A nanobody against an EthD family reductase

The target was an EthD family reductase from Pseudomonadota, possibly a single domain of the protein. Its site consisted of a helical stretch and the neighbouring loop and strand.

Target sequence: MTVSLQVIYPISEGTHFDYDYYLGTHMPLVSTHMGPHIEQTLVTRGVAGGPDTPPAYYAVATMVFADKAAMGAAMQGSGPVMKDVVNFTDVRPQVLIGDVIA

Starting nanobody: QVQLQESGGGLVQPGGSLRLSCAASGFTVRDYPMSWVRQAPGEGREWVSSITSRDGKTYYADSVKGRFTIARDNVKNTLYLLMDSLKSDDTAVYYCARFSRRTLMYASWGQGTQVTVSS

The two are predicted to dock like this:
């Protein structure tokens, strides 16, 4: 079963998100340490939460794996990735692990 | 065809310096984010440094910050890693890699060059 890991960065008052660092450094670091196990990566930058509604999230990253074993192997290498989060944001990311159903 | 070829590795004493080169063909180095990644024997890959497309902002792993410099020569279409104050922990095979902003993964890798820091 194809599985996914989503990392979600919610917006709250007084926080920040450095998109240039994220795309220029963090994502290459992810590709280095977790990339051998990742089939696809998609990152969405929040622009709105609906008509006249500001976004609730800075970004959502989705990583797709062939199966749970591949995701487990990627998580074994994720220490440096987790440590790097403070370099681009002060929010605590939320995580969704899922089955890819479509 | 996209190709990356590393060179410049070798045996060096602690405290020494090396310059690694990555000659690129089939694409323009300036147009893509580029990285150096290393792998020591028996270990996983470790990100070392990146340079962004166009504006050339540089970023470094904490373990090499202040000692290593990533640079590119757009005329020669070549990426460099200047390594100073080398330590035994820097012993590894060093790869250059082209990062794809479309897929957010490395699209192309070189074959690597060995750096050995030994007294």
């Amino acid at each position: 079963m194809t599985v996914s890991l989503q990392v979600i960065y919610p917006i709250s008052e007084g926080t920040h998100f450095d998109y240039d660092y994220y795309l220029g450094t963090h994502m290459p670091l992810v590709s280095t340490h977790m990339g051998p196990h990742i089939e696809q990566t998609l990152v969405t930058r929040g622009v709105a939460g609906g008509p006249d509604t500001p976004p609730a999230y800075y970004a959502v990253a989705t990583m797709v794996f062939a199966d749970k074993a591949a995701m487990g192997a990627a998580m074994q290498g994720s220490g440096p990735v987790m440590k790097d989060v403070v370099n681009f944001t002060d929010v605590r990311p939320q995580v969704l692990i899922g089955d890819v159903i479509a | 065809q996209v190709q990356l070829q590393e060179s410049g590795g070798g045996l060096v004493q602690p405290g020494g310096s090396l310059r690694l080169s990555c000659a690129a063909s089939g694409f323009t180095v300036r147009d893509y984010p580029m990285s150096w990644v290393r792998q020591a024997p028996g270990e996983g890959r470790e990100w070392v440094s990146s340079i962004t497309s166009r504006d050339g902002k540089t970023y470094y792993a904490d373990s090499v910050k202040g000692r290593f410099t990533i640079a590119r020569d757009n005329v020669k279409n070549t990426l460099y890693l200047l390594m100073d104050s080398l330590k035994s922990d820097d012993t590894a095979v060093y790869y250059c890699a082209r990062f794809s902003r479309r897929t957010l993964m490395y699209a192309s890798w070189g074959q690597g060059t060995q750096v050995t820091v030994s007294s």

Residues were numbered sequentially along each chain, not by an antibody scheme. All structures were predicted, and every outcome came from comparing computed interface scores, not from measurement.

In the starting model, the nanobody's framework residues Val37, Arg45, Glu46 and Trp47 met the target's helical face between Thr25 and Pro36. Tyr59 in CDR2 lay against target Tyr21 and Thr25, while CDR3 reached from target Pro28 across to Val43 on the strand. Each mutant was made from the baseline, the best design up to that point, and every replacement was in the binder.

Mutant 1 was S35T/M105Y. Ser35 in CDR1 had grazed target Pro28, and Met105 in CDR3 had rested on target Ile38. The pair ranked far lower. No reliable pose emerged, so there were no contacts to explain the loss.

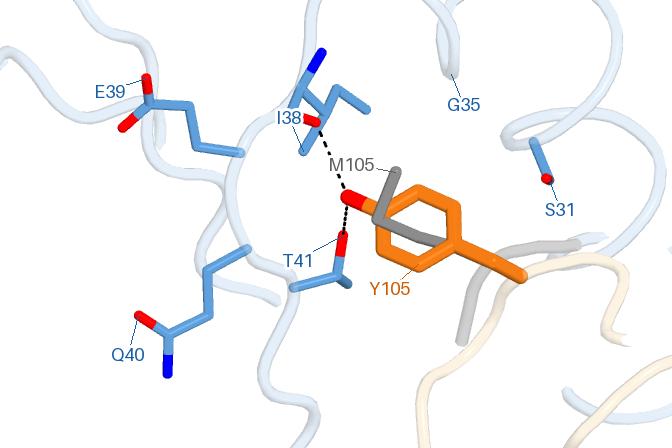
M105Y, with the old side chain gray, the new one orange, and target residues including Ser31, Ile38 and Glu39 blue. Only one of the repeated predictions is pictured each time, with dashes for its possible hydrogen bonds; the discussion ignores those that don't recur across predictions.

Mutant 2 combined K57L/T103S/Y106H. Lys57 in CDR2 and Thr103 in CDR3 had just reached target Asp20 and Thr41, respectively. Tyr106 in CDR3 had covered target Pro28, Ser31 and Thr32, hydrogen bonding to each. The calculation strongly disfavored this mutant and could not place it confidently. Disturbing the well-connected Tyr106 was a plausible cause, though not an isolated one.

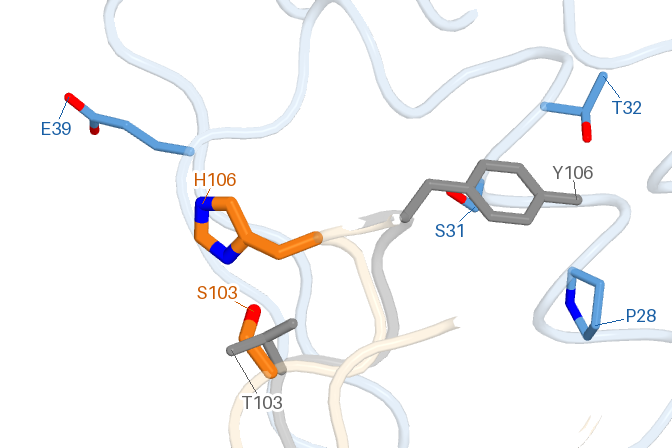
Y106H and T103S with target Pro28, Ser31, Thr32 and Glu39.

Mutant 3, Y59T/Y106F, replaced the tyrosine on target Tyr21 and Thr25 and the one on target Pro28, Ser31 and Thr32. It was superior by the score and became the baseline. Thr59 kept the packing and added a hydrogen bond to target Thr25. Phe106 gave up the hydroxyl's hydrogen bonds but retained the ring contacts and a backbone bond to target Ser31, suggesting that the hydroxyl was dispensable. Either replacement could have supplied the gain.

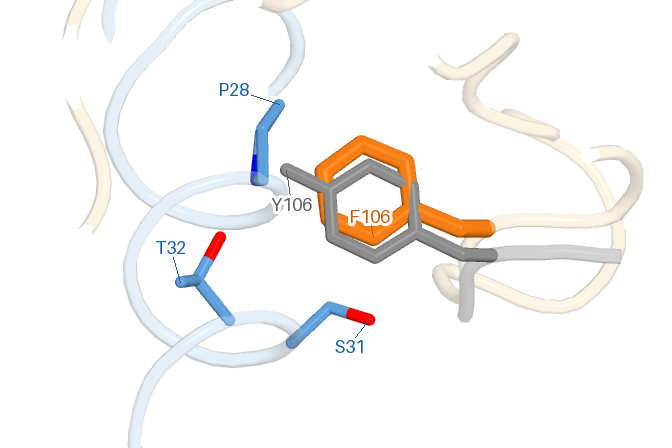
Y106F beside target Pro28, Ser31 and Thr32.

Mutant 4 was T59F/T103L. Thr59 had hydrogen bonded to target Thr25, and Thr103 had brushed target Thr41. The mutant ranked lower. Phe59 still lay against target Tyr21 and Thr25, and Leu103 found no lasting partner. The hydrogen bond that phenylalanine could not make may have been the cost.

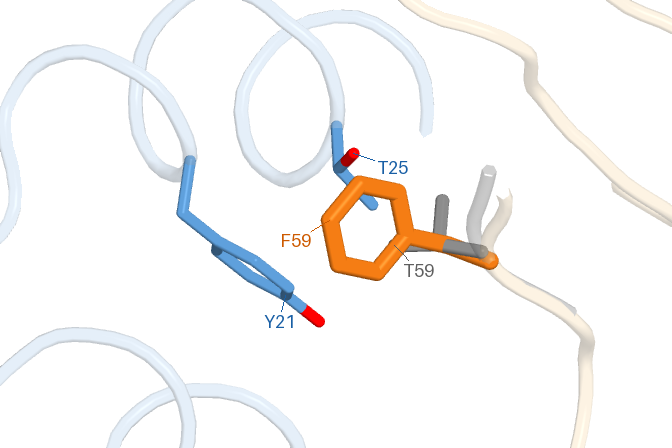
T59F beside target Tyr21 and Thr25.

Mutant 5, P33V/T59Y, changed CDR1's Pro33, which had skimmed target Gly24, along with the threonine bonded to target Thr25. It was inferior by the score. Val33 packed against target Gly24, but Tyr59 lacked the hydrogen bond, perhaps because its hydroxyl sat much farther from the backbone than threonine's.

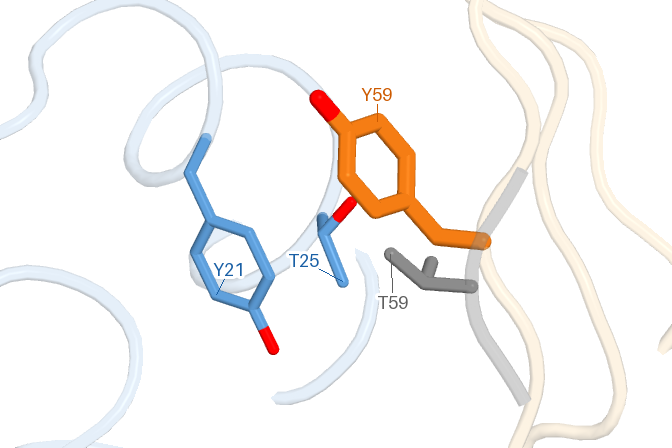
T59Y with target Tyr21 and Thr25.

Mutant 6 carried R101L alone, in CDR3, where the arginine had lightly touched target Leu23 and Gly24. The calculation favored it, and it became the baseline. Leu101 settled against target Leu23, a nonpolar neighbour that probably suited leucine better than a long, charged side chain.

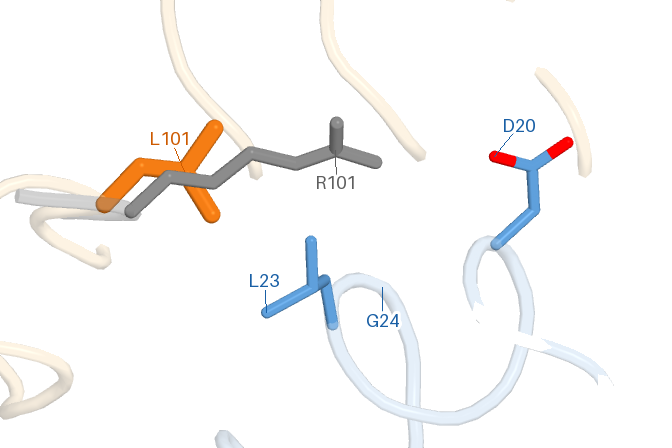
R101L near target Asp20, Leu23 and Gly24.

Mutant 7 was T59Y/M105L. Thr59 had held its bond to target Thr25, while Met105 had made only glancing contact with target Ser31, Gly35, Ile38 and Glu39. This pair ranked lower. Leu105 packed against target Ile38, Tyr59 spread to target Gly24, and binder Trp47 gained target Pro28. The added packing apparently did not make up for the lost hydrogen bond.

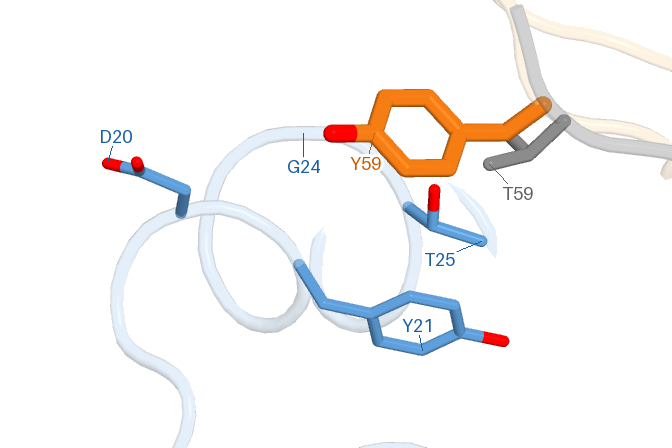
T59Y among target Asp20, Tyr21, Gly24 and Thr25.

Mutant 8, T59Y/M105N/F106Y, altered the same two positions plus the ring covering target Pro28, Ser31 and Thr32. By the score it was far inferior. Tyr106 regained hydrogen bonds to target Pro28 and Thr32 but lost the backbone bond to Ser31. Asn105 scarcely reached the target, Tyr59 made no hydrogen bond, and binder Asp55 came near the like charge of target Asp20. Any of these might have contributed.

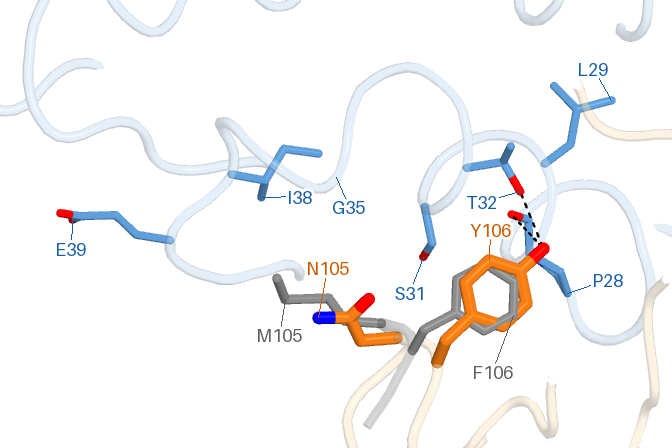
F106Y and M105N with target residues including Pro28, Ser31, Thr32 and Ile38.

Mutant 9 was P33G/M105L/A107D. Neither Pro33 nor CDR3's Ala107 had a stable target contact in the baseline, and Met105 had lain loosely near target Ser31 and Ile38. The mutant ranked far higher and became the baseline. Leu105 packed against both of those residues, and binder Thr52 gained target Gly24, while Gly33 and Asp107 made no lasting contact. Leucine may have fitted more snugly, and glycine may have let nearby loops settle, but their effects were not separated.

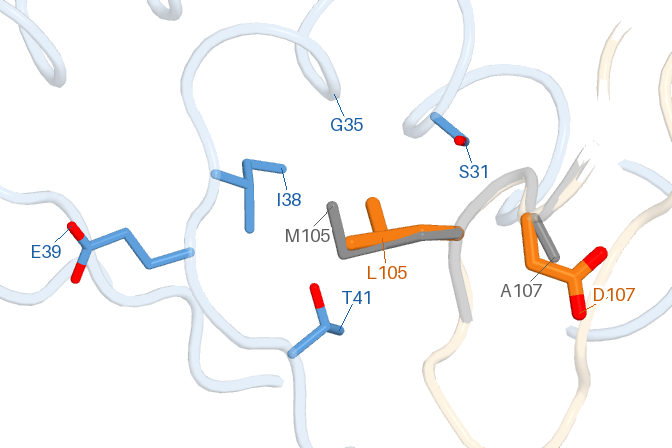
M105L and A107D with target Ser31, Gly35, Ile38, Glu39 and Thr41.

Mutant 10, V29F/Y32A/G33M, changed three CDR1 residues that had no persistent contact with the target. It was heavily disfavored by the calculation. Met33 reached target Gly24 and Pro28, and binder Phe99 gained target Ser31. However, Trp47 lost its backbone hydrogen bond to target His33, and Thr52 left target Gly24. A reshaped CDR1 had possibly shifted the nanobody on the helix.

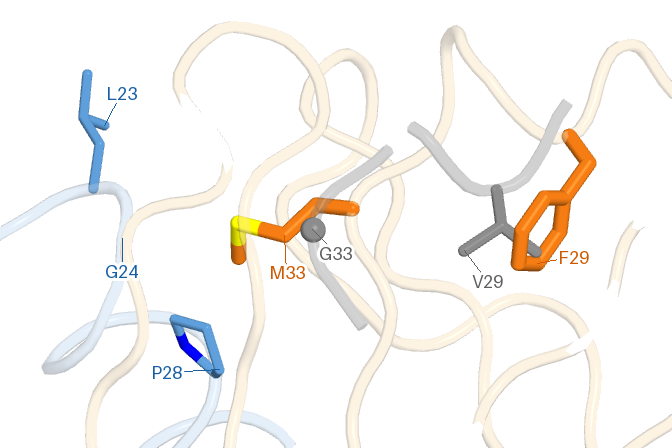
G33M and V29F with target Leu23, Gly24 and Pro28.

Mutant 11 was L104N, at a CDR3 leucine that had bridged target Met27 on the helix and Thr41 and Val43 on the strand. It ranked lower. Asn104 kept only Met27, suggesting that a polar amide of similar size was a poor match for this largely nonpolar patch.

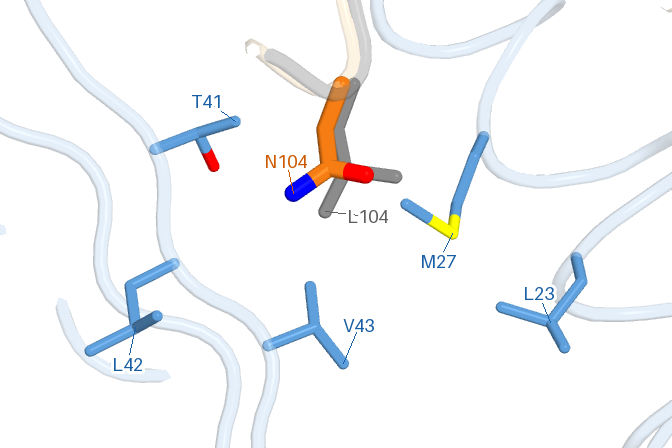
L104N with target residues including Met27, Thr41 and Val43.

Mutant 12, D55S, removed a CDR2 charge that had no regular partner on the target. The score was essentially unchanged, and the baseline stayed. Ser55 had no partner either, consistent with a position outside the interface.

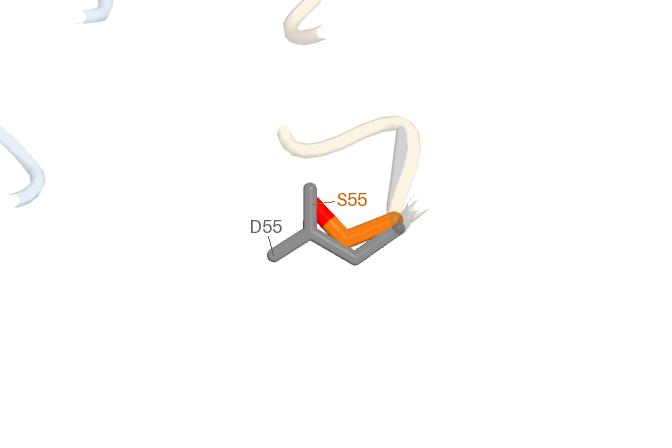
D55S, with no target residue near enough to be drawn.

Mutant 13 was T52L, in CDR2, where threonine had rested on target Gly24. The calculation disfavored it. Leu52 touched the same residue, so the contacts left the result unexplained, although a small polar side chain may have better suited the exposed backbone at a glycine.

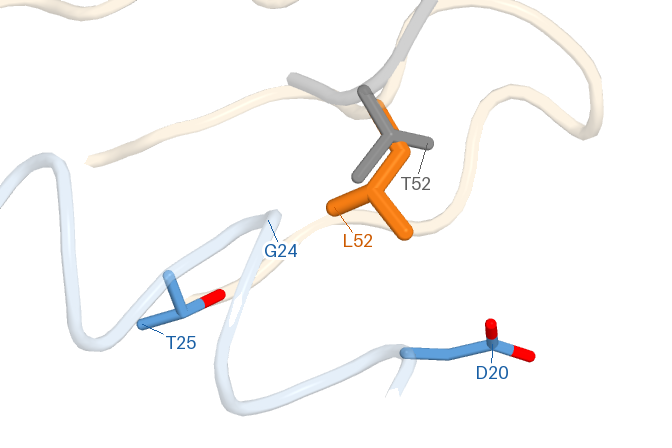
T52L near target Asp20, Gly24 and Thr25.

Mutant 14 combined S53A/D55S/T59Y in CDR2. Of the old residues, only Thr59 had engaged the target, at Tyr21 and Thr25. The mutant proved far inferior by the score. Binder Lys57 gained a salt bridge to target Asp20, Trp47 reached target Pro28, and Tyr59 reached target Gly24. Yet the Thr52 contact disappeared, as did the hydrogen bonds from positions 47 and 59. Since D55S alone had been neutral, the other replacements were likelier causes.

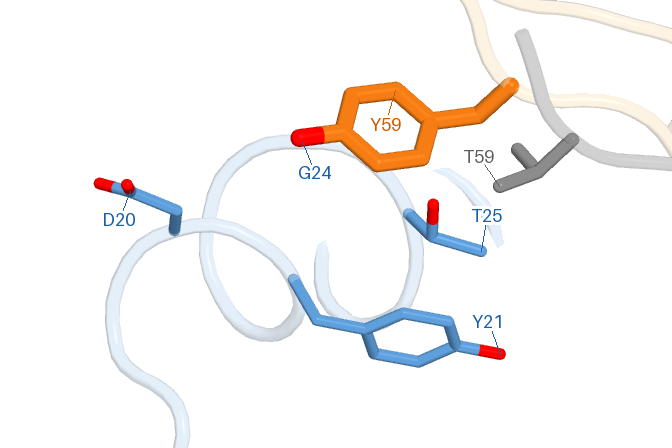
T59Y beside target Asp20, Tyr21, Gly24 and Thr25.

Mutant 15, F99V, replaced a CDR3 ring that had lain across target Met27 and Pro28. It ranked far lower. Val99 held neither, and the surroundings rearranged: target Thr41 engaged binder Thr103 and Leu105 instead of Leu104, while Trp47 gained target Pro28 but lost its bond to target His33. Valine was probably too short to fill the ring's place.

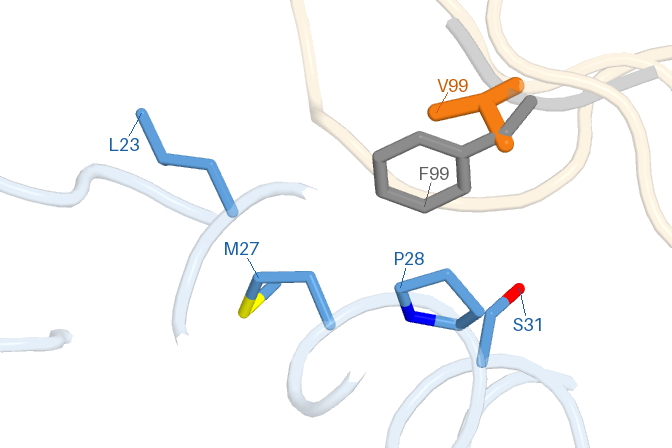
F99V with target Leu23, Met27, Pro28 and Ser31.

Mutant 16 was Y32A/R54G/T59Y. Binder Tyr32 and Arg54 had made no stable contact, whereas Thr59 had bonded to target Thr25. The calculation strongly disfavored the combination. Tyr59 again reached target Gly24 without that bond, and both the Thr52 contact and the Trp47 backbone bond were lost. The bulky ring or altered loop shapes could have been responsible.

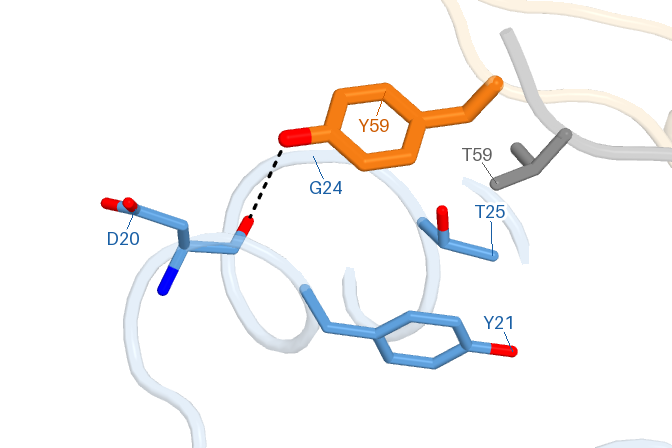
T59Y with target Asp20, Tyr21, Gly24 and Thr25.

Mutant 17 carried S50D, at a CDR2 serine that had faintly touched target Gly24 and Pro28. It was far inferior by the score. Asp50 pressed against target Pro28, and binder Asp62 gained a salt bridge to target Lys83. Burying a charge against a nonpolar ring likely cost more than that bridge returned.

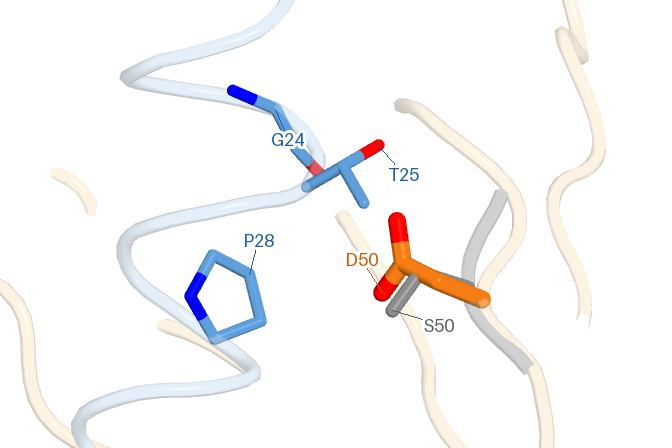
S50D near target Gly24, Thr25 and Pro28.

The best design overall was mutant 9, carrying P33G/Y59T/R101L/M105L/Y106F/A107D relative to the start. It ranked far higher than the starting nanobody, and its interface was predicted with confidence.

Final sequence: QVQLQESGGGLVQPGGSLRLSCAASGFTVRDYGMSWVRQAPGEGREWVSSITSRDGKTTYADSVKGRFTIARDNVKNTLYLLMDSLKSDDTAVYYCARFSLRTLLFDSWGQGTQVTVSS

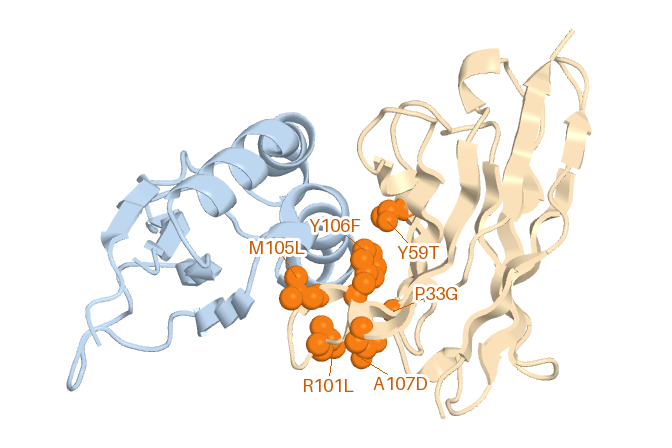
The final complex, with the target pale blue, the binder pale orange, and side chains that differ from the start as orange spheres.

Taken together, the predictions favored a nonpolar CDR3 surface: Phe99 on target Met27 and Pro28, Leu104 spanning helix and strand, Leu105 on target Ser31 and Ile38, and Phe106 over target Pro28, Ser31 and Thr32. Single replacements supported the large ring at 99 and leucine at 104. They also supported leucine over arginine at 101, although its contact with target Leu23 did not persist in the final model. The choices at 105 and 106, like Gly33 and Asp107, were tested only in combination.

Along the helical face, the favored designs kept framework Val37, Arg45 and Trp47 around target Thr32, with backbone hydrogen bonds to target His33. The best also had small hydroxyl-bearing residues at binder positions 50, 52 and 59, facing target Gly24 and Thr25. The predictions argued against aspartate at 50, leucine at 52, a short side chain at 99 and a polar one at 104. Every mutant that returned an aromatic ring to 59 also ranked lower, always alongside other replacements, and extra packing or a new salt bridge was not enough to rescue them.